# Fitting a minibinder to an acidic, aromatic site

A surface that mixes aromatic rings with acidic side chains poses an awkward chemical problem. A binder has to cover the greasy parts without stripping water from carboxylates and leaving them unpartnered. The surface here belonged to a DUF1854 domain-containing protein from Yersiniaceae.

Target sequence: MEIIGHSIEEFRTRAFYIDKSLVFPCILLFIKIDKGGWFSLTIDEGKCIVSLEESEPKSISLHEITDSFAYPIQKVDMLNKYAGRKLKNVMEYRLTKKDDLCIGIYLQFDSGGLSIIENDGGLSFFDGVCDEILNESQLMSSYDSLW

The starting minibinder, 94 residues long: MIFIKKILGGILFIDIPEWKEMGLSDEEILKLVKEEKEKAKKAKKAIKEKKKAGELNEDVARKILKEHGYDDDTIDYIIEKLIEKGLIKSSSNQ

Predicted structure:
């Protein structure tokens, strides 16, 4: 277990801008755990992809980036309340069992949880279980060995 | 740098590498991204309303997508993905 059983110390997000205009507030979520190390999370084409990062995803503000296609790394205030909580379980919102398509992730902490929902190529965050998504999906245990 | 090449998971299609290859400026690409996002938002709302009413099938979904400005090739792709995800039924039984 690389992540489950550990406390989450910090979240960071990678955003996407074109010519200083926000396109996606989060295309990649970074998670720091208490034993050290950063993991990245995204949902791409119905698959939850979690990876160990080789180095700290250092915060870079938008104004420090000269390219019109900019991917700053930022903090999101809403996620600060989960800092210090122990990750107990990870579940996936799956559209249909036969297709195994993931449209979201639920991080279950020792108190409460965080839903991370894919919407048209970006990630959105909701406190607790996202009931709207459950109308067309089921929460199922994640099989990824990095959790 | 992470590039958004293609977005899958709905009816939003943003292919920035292709648009750059076609010679579009960054400003033109930004305008297209915003337009595609708004078009997808409206189309998804209309499709969701039909699904809630129990009236959603392939023909209805195609009509909605056409009304919202999607071309036939894009509609074929979107319909295929909606069927694959189990969100609508194949019309092969009609």
């Amino acid at each position: 277990m690389e992540i489950i059983g550990h406390s989450i110390e910090e979240f960071r997000t990678r955003a996407f801008y074109i010519d200083k205009s926000l396109v996606f507030p989060c295309i990649l979520l970074f998670i720091k755990i208490d034993k050290g190390g950063w993991f990245s999370l995204t949902i791409d084409e119905g698959k939850c992809i979690v990876s160990l990062e080789e180095s700290e995803p250092k915060s870079i503000s938008l104004h420090e980036i000269t390219d019109s296609f900019a991917y700053p790394i930022q903090k999101v205030d809403m996620l600060n309340k989960y800092a210090g909580r122990k990750l107990k379980n990870v579940m996936e919102y799956r559209l249909t069992k036969k297709d195994d398509l993931c449209i979201g992730i639920y991080l279950q902490f020792d108190s409460g949880g965080l839903s991370i929902i894919e919407n048209d190529g970006g990630l959105s965050f909701f406190d607790g279980v996202c009931d709207e998504i459950l109308n067309e999906s089921q929460l199922m245990s994640s099989y990824d060995s990095l959790w | 740098m992470i590039f958004i090449k293609k977005i899958l998971g709905g009816i939003l299609f943003i292919d920035i590498p292709e648009w750059k290859e076609m010679g579009l400026s960054d400003e033109e690409i930004l305008k297209l991204v915003k337009e595609e996002k708004e078009k997808a938002k409206k189309a998804k709302k209309a499709i969701k309303e039909k699904k809630k009413a129990g009236e959603l099938n392939e023909d209805v979904a195609r009509k909605i997508l056409k009304e919202h400005g999607y071309d036939d090739d894009t509609i074929d792709y979107i319909i295929e993905k909606l069927i694959e995800k189990g969100l609508i039924k194949s019309s092969s039984n009609q």

All structures and changes in binding described here came from computation, not experiment.

At the start, the binder's first two helices met the target's Phe16, Ile18, Val23 and Phe69, while its two strands lay near Phe24 and Asp120. Lysines along the second helix reached Asp120, Glu132 and Glu136. Each round applied a set of swaps to the reference, the best design up to that point.

## The acidic rim

Following G10R/D26N in round 1, predicted binding to the target was reduced. The binder's Asp26 had sat near the like-charged target Asp19. Neutral Asn26 hydrogen-bonded to that residue and kept a bond to Ser68, but left Phe69. The binder's Arg10 gained a salt bridge to Glu118. Packing lost on the target's Phe69, Val23 and Glu136 may have outweighed these gains, and the starting design stayed as the reference.

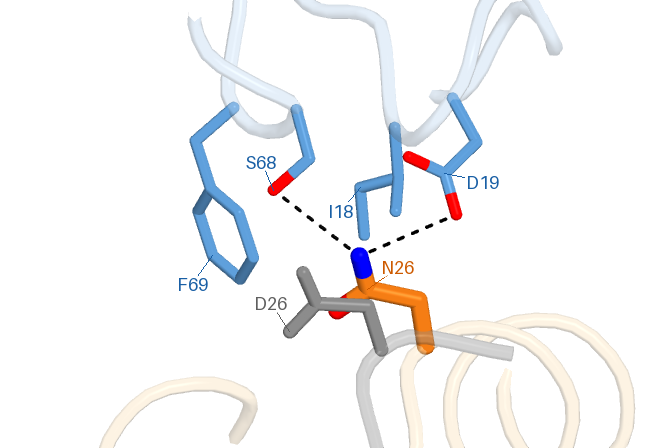
D26N beside the target's Ile18, Asp19, Ser68 and Phe69, with the old side chain gray, the new one orange and target residues blue. Throughout, dashed lines are the polar contacts of just the one model drawn; the discussion ignores those that don't recur across predictions.

In round 2, K5R/F13R/D26N/K48I made the modelled interaction stronger. Where the binder's Lys5 had no steady partner, Arg5 formed a salt bridge with the target's Asp44 and a hydrogen bond to the Gly121 backbone, a double job that suits arginine's broad guanidinium group. Ile48 packed on Glu136 in place of the lysine's salt bridge to Glu132, Asn26 bonded to Asp19, and Arg13 made no lasting contact. The pose also shifted, bringing the binder's Phe3 onto the target's Phe16 and Phe24. No swap could take sole credit, and all four entered the reference.

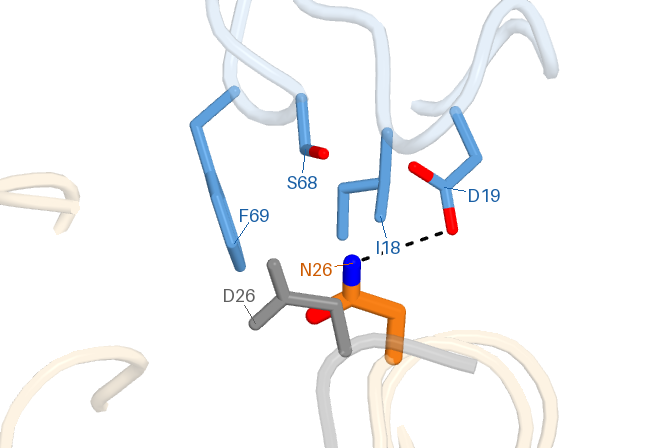
D26N with the target's Ile18, Asp19, Ser68 and Phe69.

With K6R/K52Y in round 3, binding was expected to be comparable. On the first strand, Arg6 rested against the target's Glu45, which the lysine had only grazed. On the second helix, Tyr52 kept the packing on Glu136 and added Asn135. Lost backbone hydrogen bonds to Glu45 and lost packing on Tyr71 perhaps cancelled the benefit, and neither swap was kept.

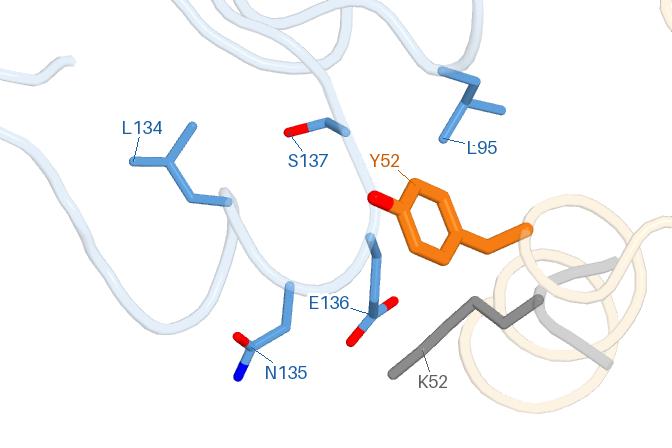
K52Y near the target's Asn135 and Glu136.

## The strands and the long second helix

Following L12A/K51P in round 4, predicted binding fell sharply, and no reliable pose emerged. The binder's Leu12 had packed on the target's Asp120, which alanine would struggle to reach. Lys51 had only brushed Thr96, but proline lacks the amide hydrogen that a helix needs, so damage to the fold was also plausible. The pair was discarded.

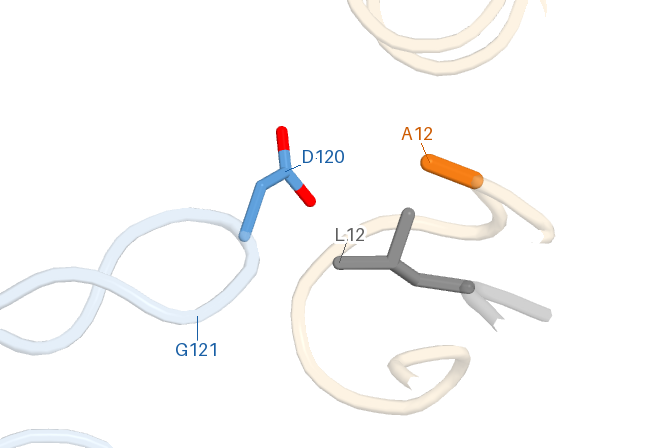
L12A beside the target's Asp120 and Gly121.

Round 5 brought R5L/K89S, which weakened the modelled interaction and was dropped. The binder's Leu5 lay against the target's Glu45 but could not replace arginine's bonds to Asp44 and Gly121. Binder position 89, in a loop, had no steady contact either way, so losing the arginine was the likelier cause.

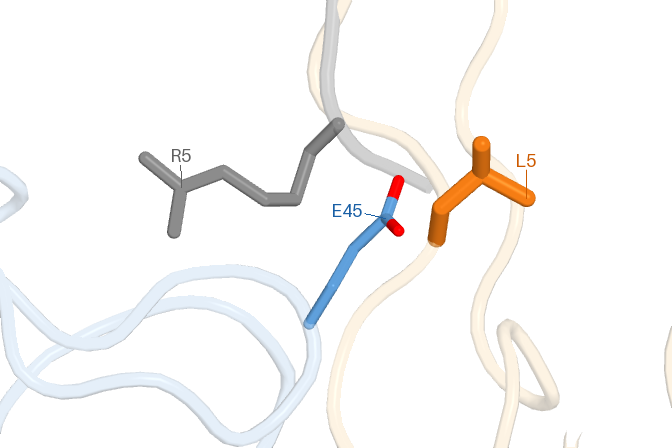
R5L near the target's Glu45, with the old binder laid onto the new pose.

With K44R/I48Q/K52I in round 6, binding was likely to be poorer. The binder's Lys44 had formed a salt bridge with the target's Glu118, whereas Arg44 only skimmed that area despite having the same charge. Polar Gln48 loosened the packing on Glu136, though Ile52 kept its own. Farther away, the binder's Phe3 left Phe16, Phe24 and Ile27. The reference stood.

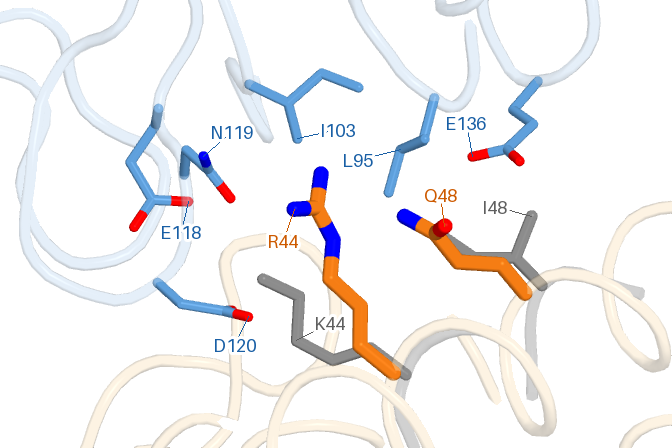
K44R and I48Q among the target's Leu95, Glu118, Asn119, Asp120 and Glu136.

Following R5I/I16G/K20S/K81V in round 7, predicted binding was greatly reduced, with no dependable pose. Besides losing Arg5, the binder gave up first-helix side chains that covered aromatic rings: Ile16 on the target's Phe16 and Phe69, and Lys20 on Phe69. Glycine and serine offer little such cover. Lys81, which had packed on Glu45, went too, so the blame could not be assigned. None of these swaps was kept.

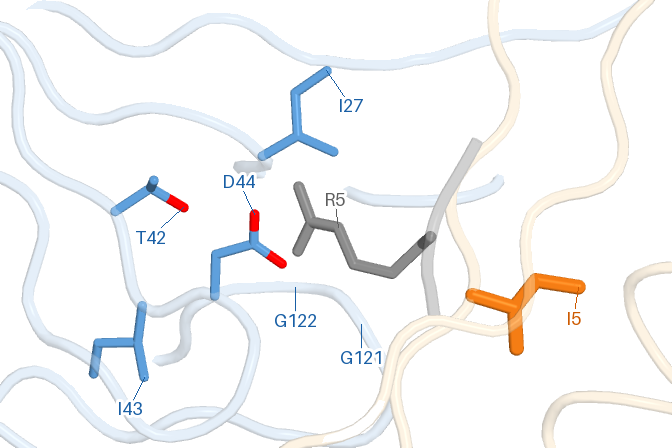
R5I near the target's Ile27, Thr42, Asp44 and Gly121.

In round 8, R5N/L12V/I14T/K41I made the modelled interaction much weaker, again without a trustworthy pose, and was set aside. The binder's Asn5 lacked arginine's reach and charge. On the second strand, Val12 shortened a side chain that had met the target's Asp120, and Thr14 put a hydroxyl where isoleucine had packed on Phe24. Ile41 removed a positive charge near Asp120. Any of these could have contributed.

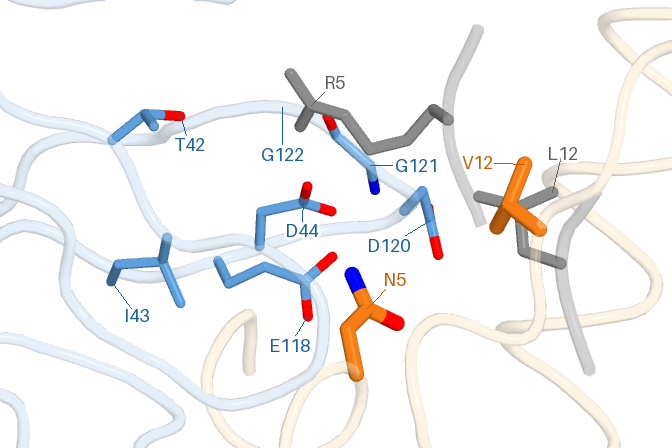
R5N and L12V near the target's Asp44, Glu118, Asp120 and Gly121, with the variant laid onto the earlier pose.

With N26D/K41E in round 9, binding was expected to be far poorer, and no pose could be assigned with confidence. The binder's Asn26 had hydrogen-bonded to the target's Asp19, and Lys41 had lightly touched Asp120. Both swaps put an acid near an acid, which suggested repulsion without showing which site mattered. The reference was unchanged.

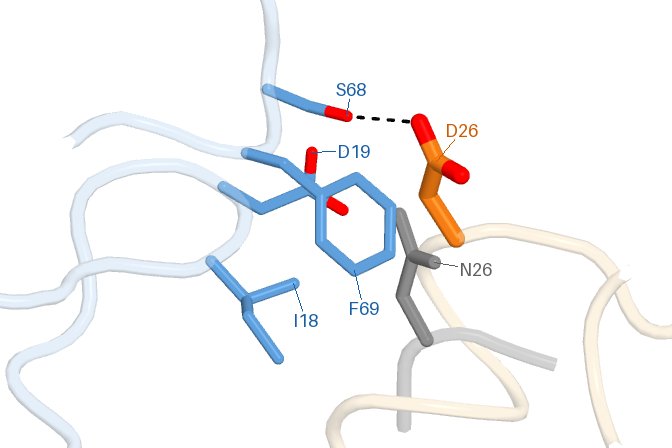
N26D beside the target's Ile18, Asp19, Ser68 and Phe69.

## The aromatic patch and its neighboring loops

Following I2W/F3L at the binder's N-terminus in round 10, predicted binding was enhanced. The contacts did not explain why. Trp2 only grazed the target's Tyr71, as isoleucine had, and Leu3 had no steady partner where phenylalanine had packed on Phe16, Phe24, Ile27 and Tyr71. The binder's Leu12 also lost its contact with Asp120. Both swaps joined the reference.

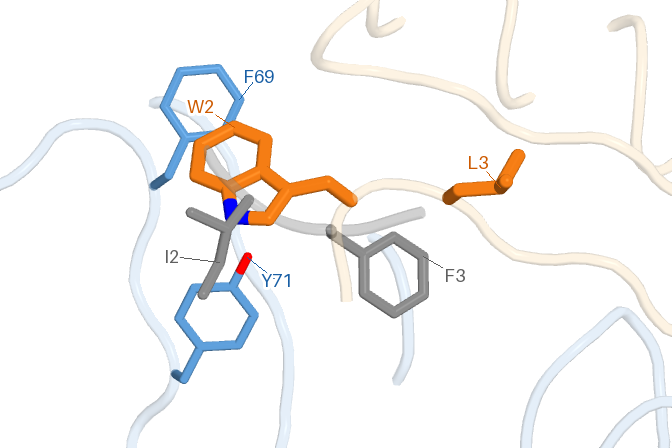
F3L and I2W near the target's Phe69 and Tyr71, with the old binder laid onto the new pose.

In round 11, G10R/K37R made the modelled interaction much weaker. The binder's Arg10, like the glycine before it, found no steady partner. Arg37 kept the lysine's hydrogen bond to the target's Val23 backbone but lost its packing on Phe24. The pose shifted, and the binder's Ile14, Asn26 and Ile48 came off Phe24, Phe69 and Glu136, respectively. New contacts elsewhere apparently did not compensate, and the pair was dropped.

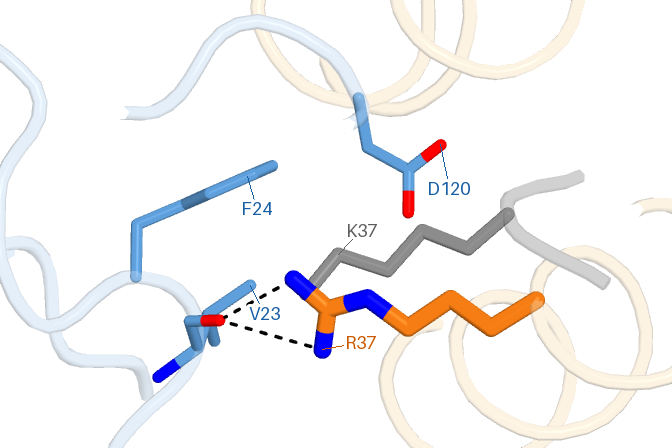
K37R beside the target's Val23, Phe24 and Asp120.

With I7V/G9Y/N26D in round 12, binding was likely to be better. The binder's Val7 kept the packing on the target's Glu118. Tyr9 laid its ring against Glu45 and Leu101, where glycine had contributed no steady contact. Asp26 gave up Ile18 and Asp19, bonded to Ser68 and stayed on Phe69. Elsewhere, the binder's Leu3 gained Tyr71 and Arg5 regained its salt bridge to Asp44. All three swaps were carried forward. Since Asp26 was tolerated here, K41E became the stronger suspect for round 9.

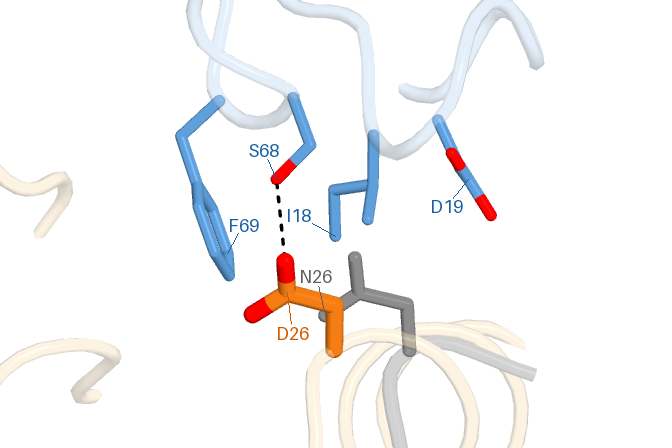
N26D with the target's Ile18, Asp19, Ser68 and Phe69.

## The hairpin loop and the flanking helices

Following V7H/K51G/K52N in round 13, predicted binding dropped steeply. The binder's His7 left the target's Glu118 and merely brushed Glu45. Gly51, a poor helix former, lost the lysine's hydrogen bond to the Leu95 backbone, and the shorter Asn52 hardly reached Glu136. The pose shifted, and the binder's N-terminus lost contacts with Phe16, Phe69 and Tyr71. The reference held.

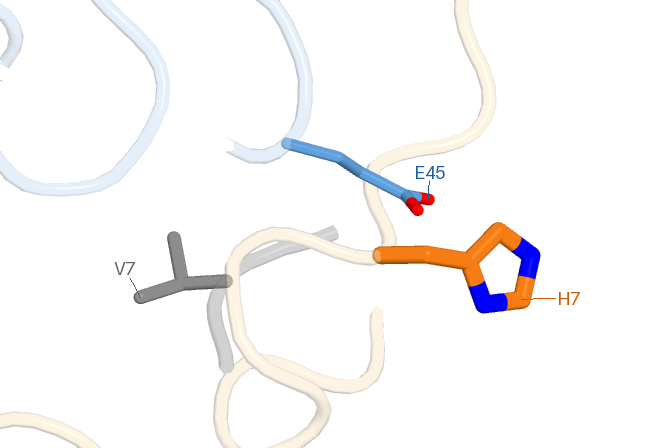
V7H near the target's Glu45, with the old binder laid onto the new pose.

In round 14, Y9G/E84F made the modelled interaction far weaker, produced a different pose and was discarded. Without the ring, binder position 9 lost the target's Glu45 and Leu101 and only grazed Asp120. Position 84 had no steady contact before or after. That pointed toward Tyr9, although earlier references had managed with glycine, and Phe84 could have disturbed the binder's fourth helix.

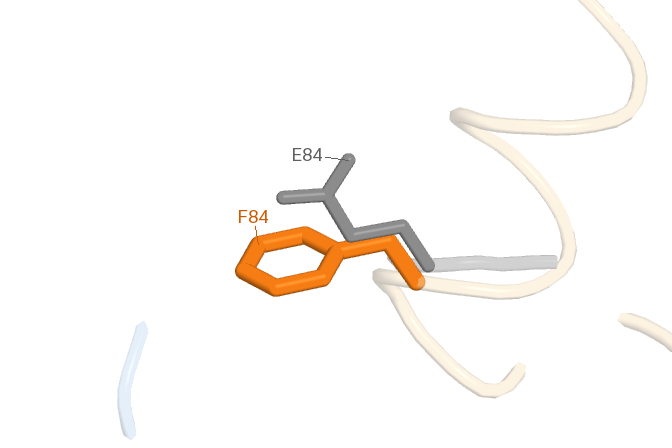
E84F with the old binder laid onto the new pose and no target residue close enough to draw.

With I29L/K34E/E84R/K85H in round 15, binding was expected to be much poorer, and no credible pose was found. The binder's Ile29 had packed on the target's Phe69, and Lys85 on Leu101 while its backbone bonded to Thr96. Reshaping either may have spoiled the fit. The other swaps reversed charges at position 34, which had grazed Ser21, and position 84, which had no steady partner. None was adopted.

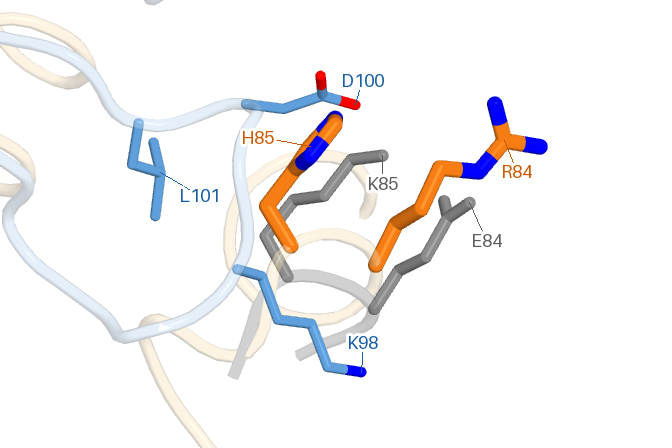
K85H and E84R near the target's Lys98, Asp100 and Leu101, with the variant laid onto the earlier pose.

Following L30I/K41R/K52L in round 16, predicted binding was greatly reduced, with no reliable pose. All three second-helix residues had packed on the target: Leu30 on Ile18 and Ser21, Lys41 on Asp120, and Lys52 on Glu136. Isoleucine branches closer to the backbone than leucine, arginine is bulkier than lysine, and Leu52 removed a charge, but the contacts could not single out a cause. The reference stayed.

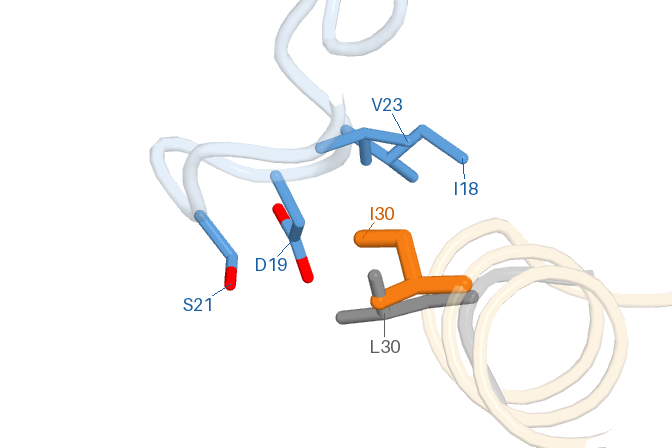
L30I near the target's Ile18, Asp19, Ser21 and Val23, with the variant laid onto the earlier pose.

## What this target wants

The best design came from round 12 and differed from the start by I2W/F3L/K5R/I7V/G9Y/F13R/K48I. It had a confidently modelled interface and was predicted to bind far better than the starting design.

Final sequence: MWLIRKVLYGILRIDIPEWKEMGLSDEEILKLVKEEKEKAKKAKKAIIEKKKAGELNEDVARKILKEHGYDDDTIDYIIEKLIEKGLIKSSSNQ

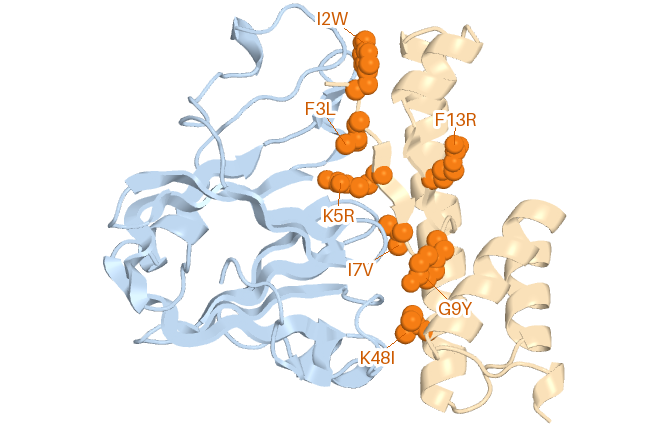
The final complex, with the target pale blue, the binder pale orange and the side chains that differ from the start as orange spheres.

The predictions favored hydrophobic cover for the target's Phe16, Phe24, Phe69 and Tyr71, supplied by the binder's Trp2, Leu3, Ile14, Ile16 and Ile29. Leu30 covered Ile18, Ile48 met Leu95 and Glu136, and a ring at binder position 9 spanned Glu45 and Leu101.

Around the acids, they favored long, positive side chains on the binder: Arg5 for Asp44 and the Gly121 backbone, Lys6 for Glu45, Lys41 for Asp120 and Lys44 for Glu118. Lys37 and Lys51 bonded to the target's backbone. Binder position 26 accommodated either Asp or Asn, depending on the other swaps.

Because swaps came in groups, the cautions remain inferences. The predictions went against designs that replaced Arg5, stripped side chains from the aromatic patch, put an acid at binder position 41, or placed proline or glycine at 51. Even exchanging lysine for arginine at 37, 41 or 44 appeared only in designs predicted to bind less well, which suggests that shape mattered here alongside charge.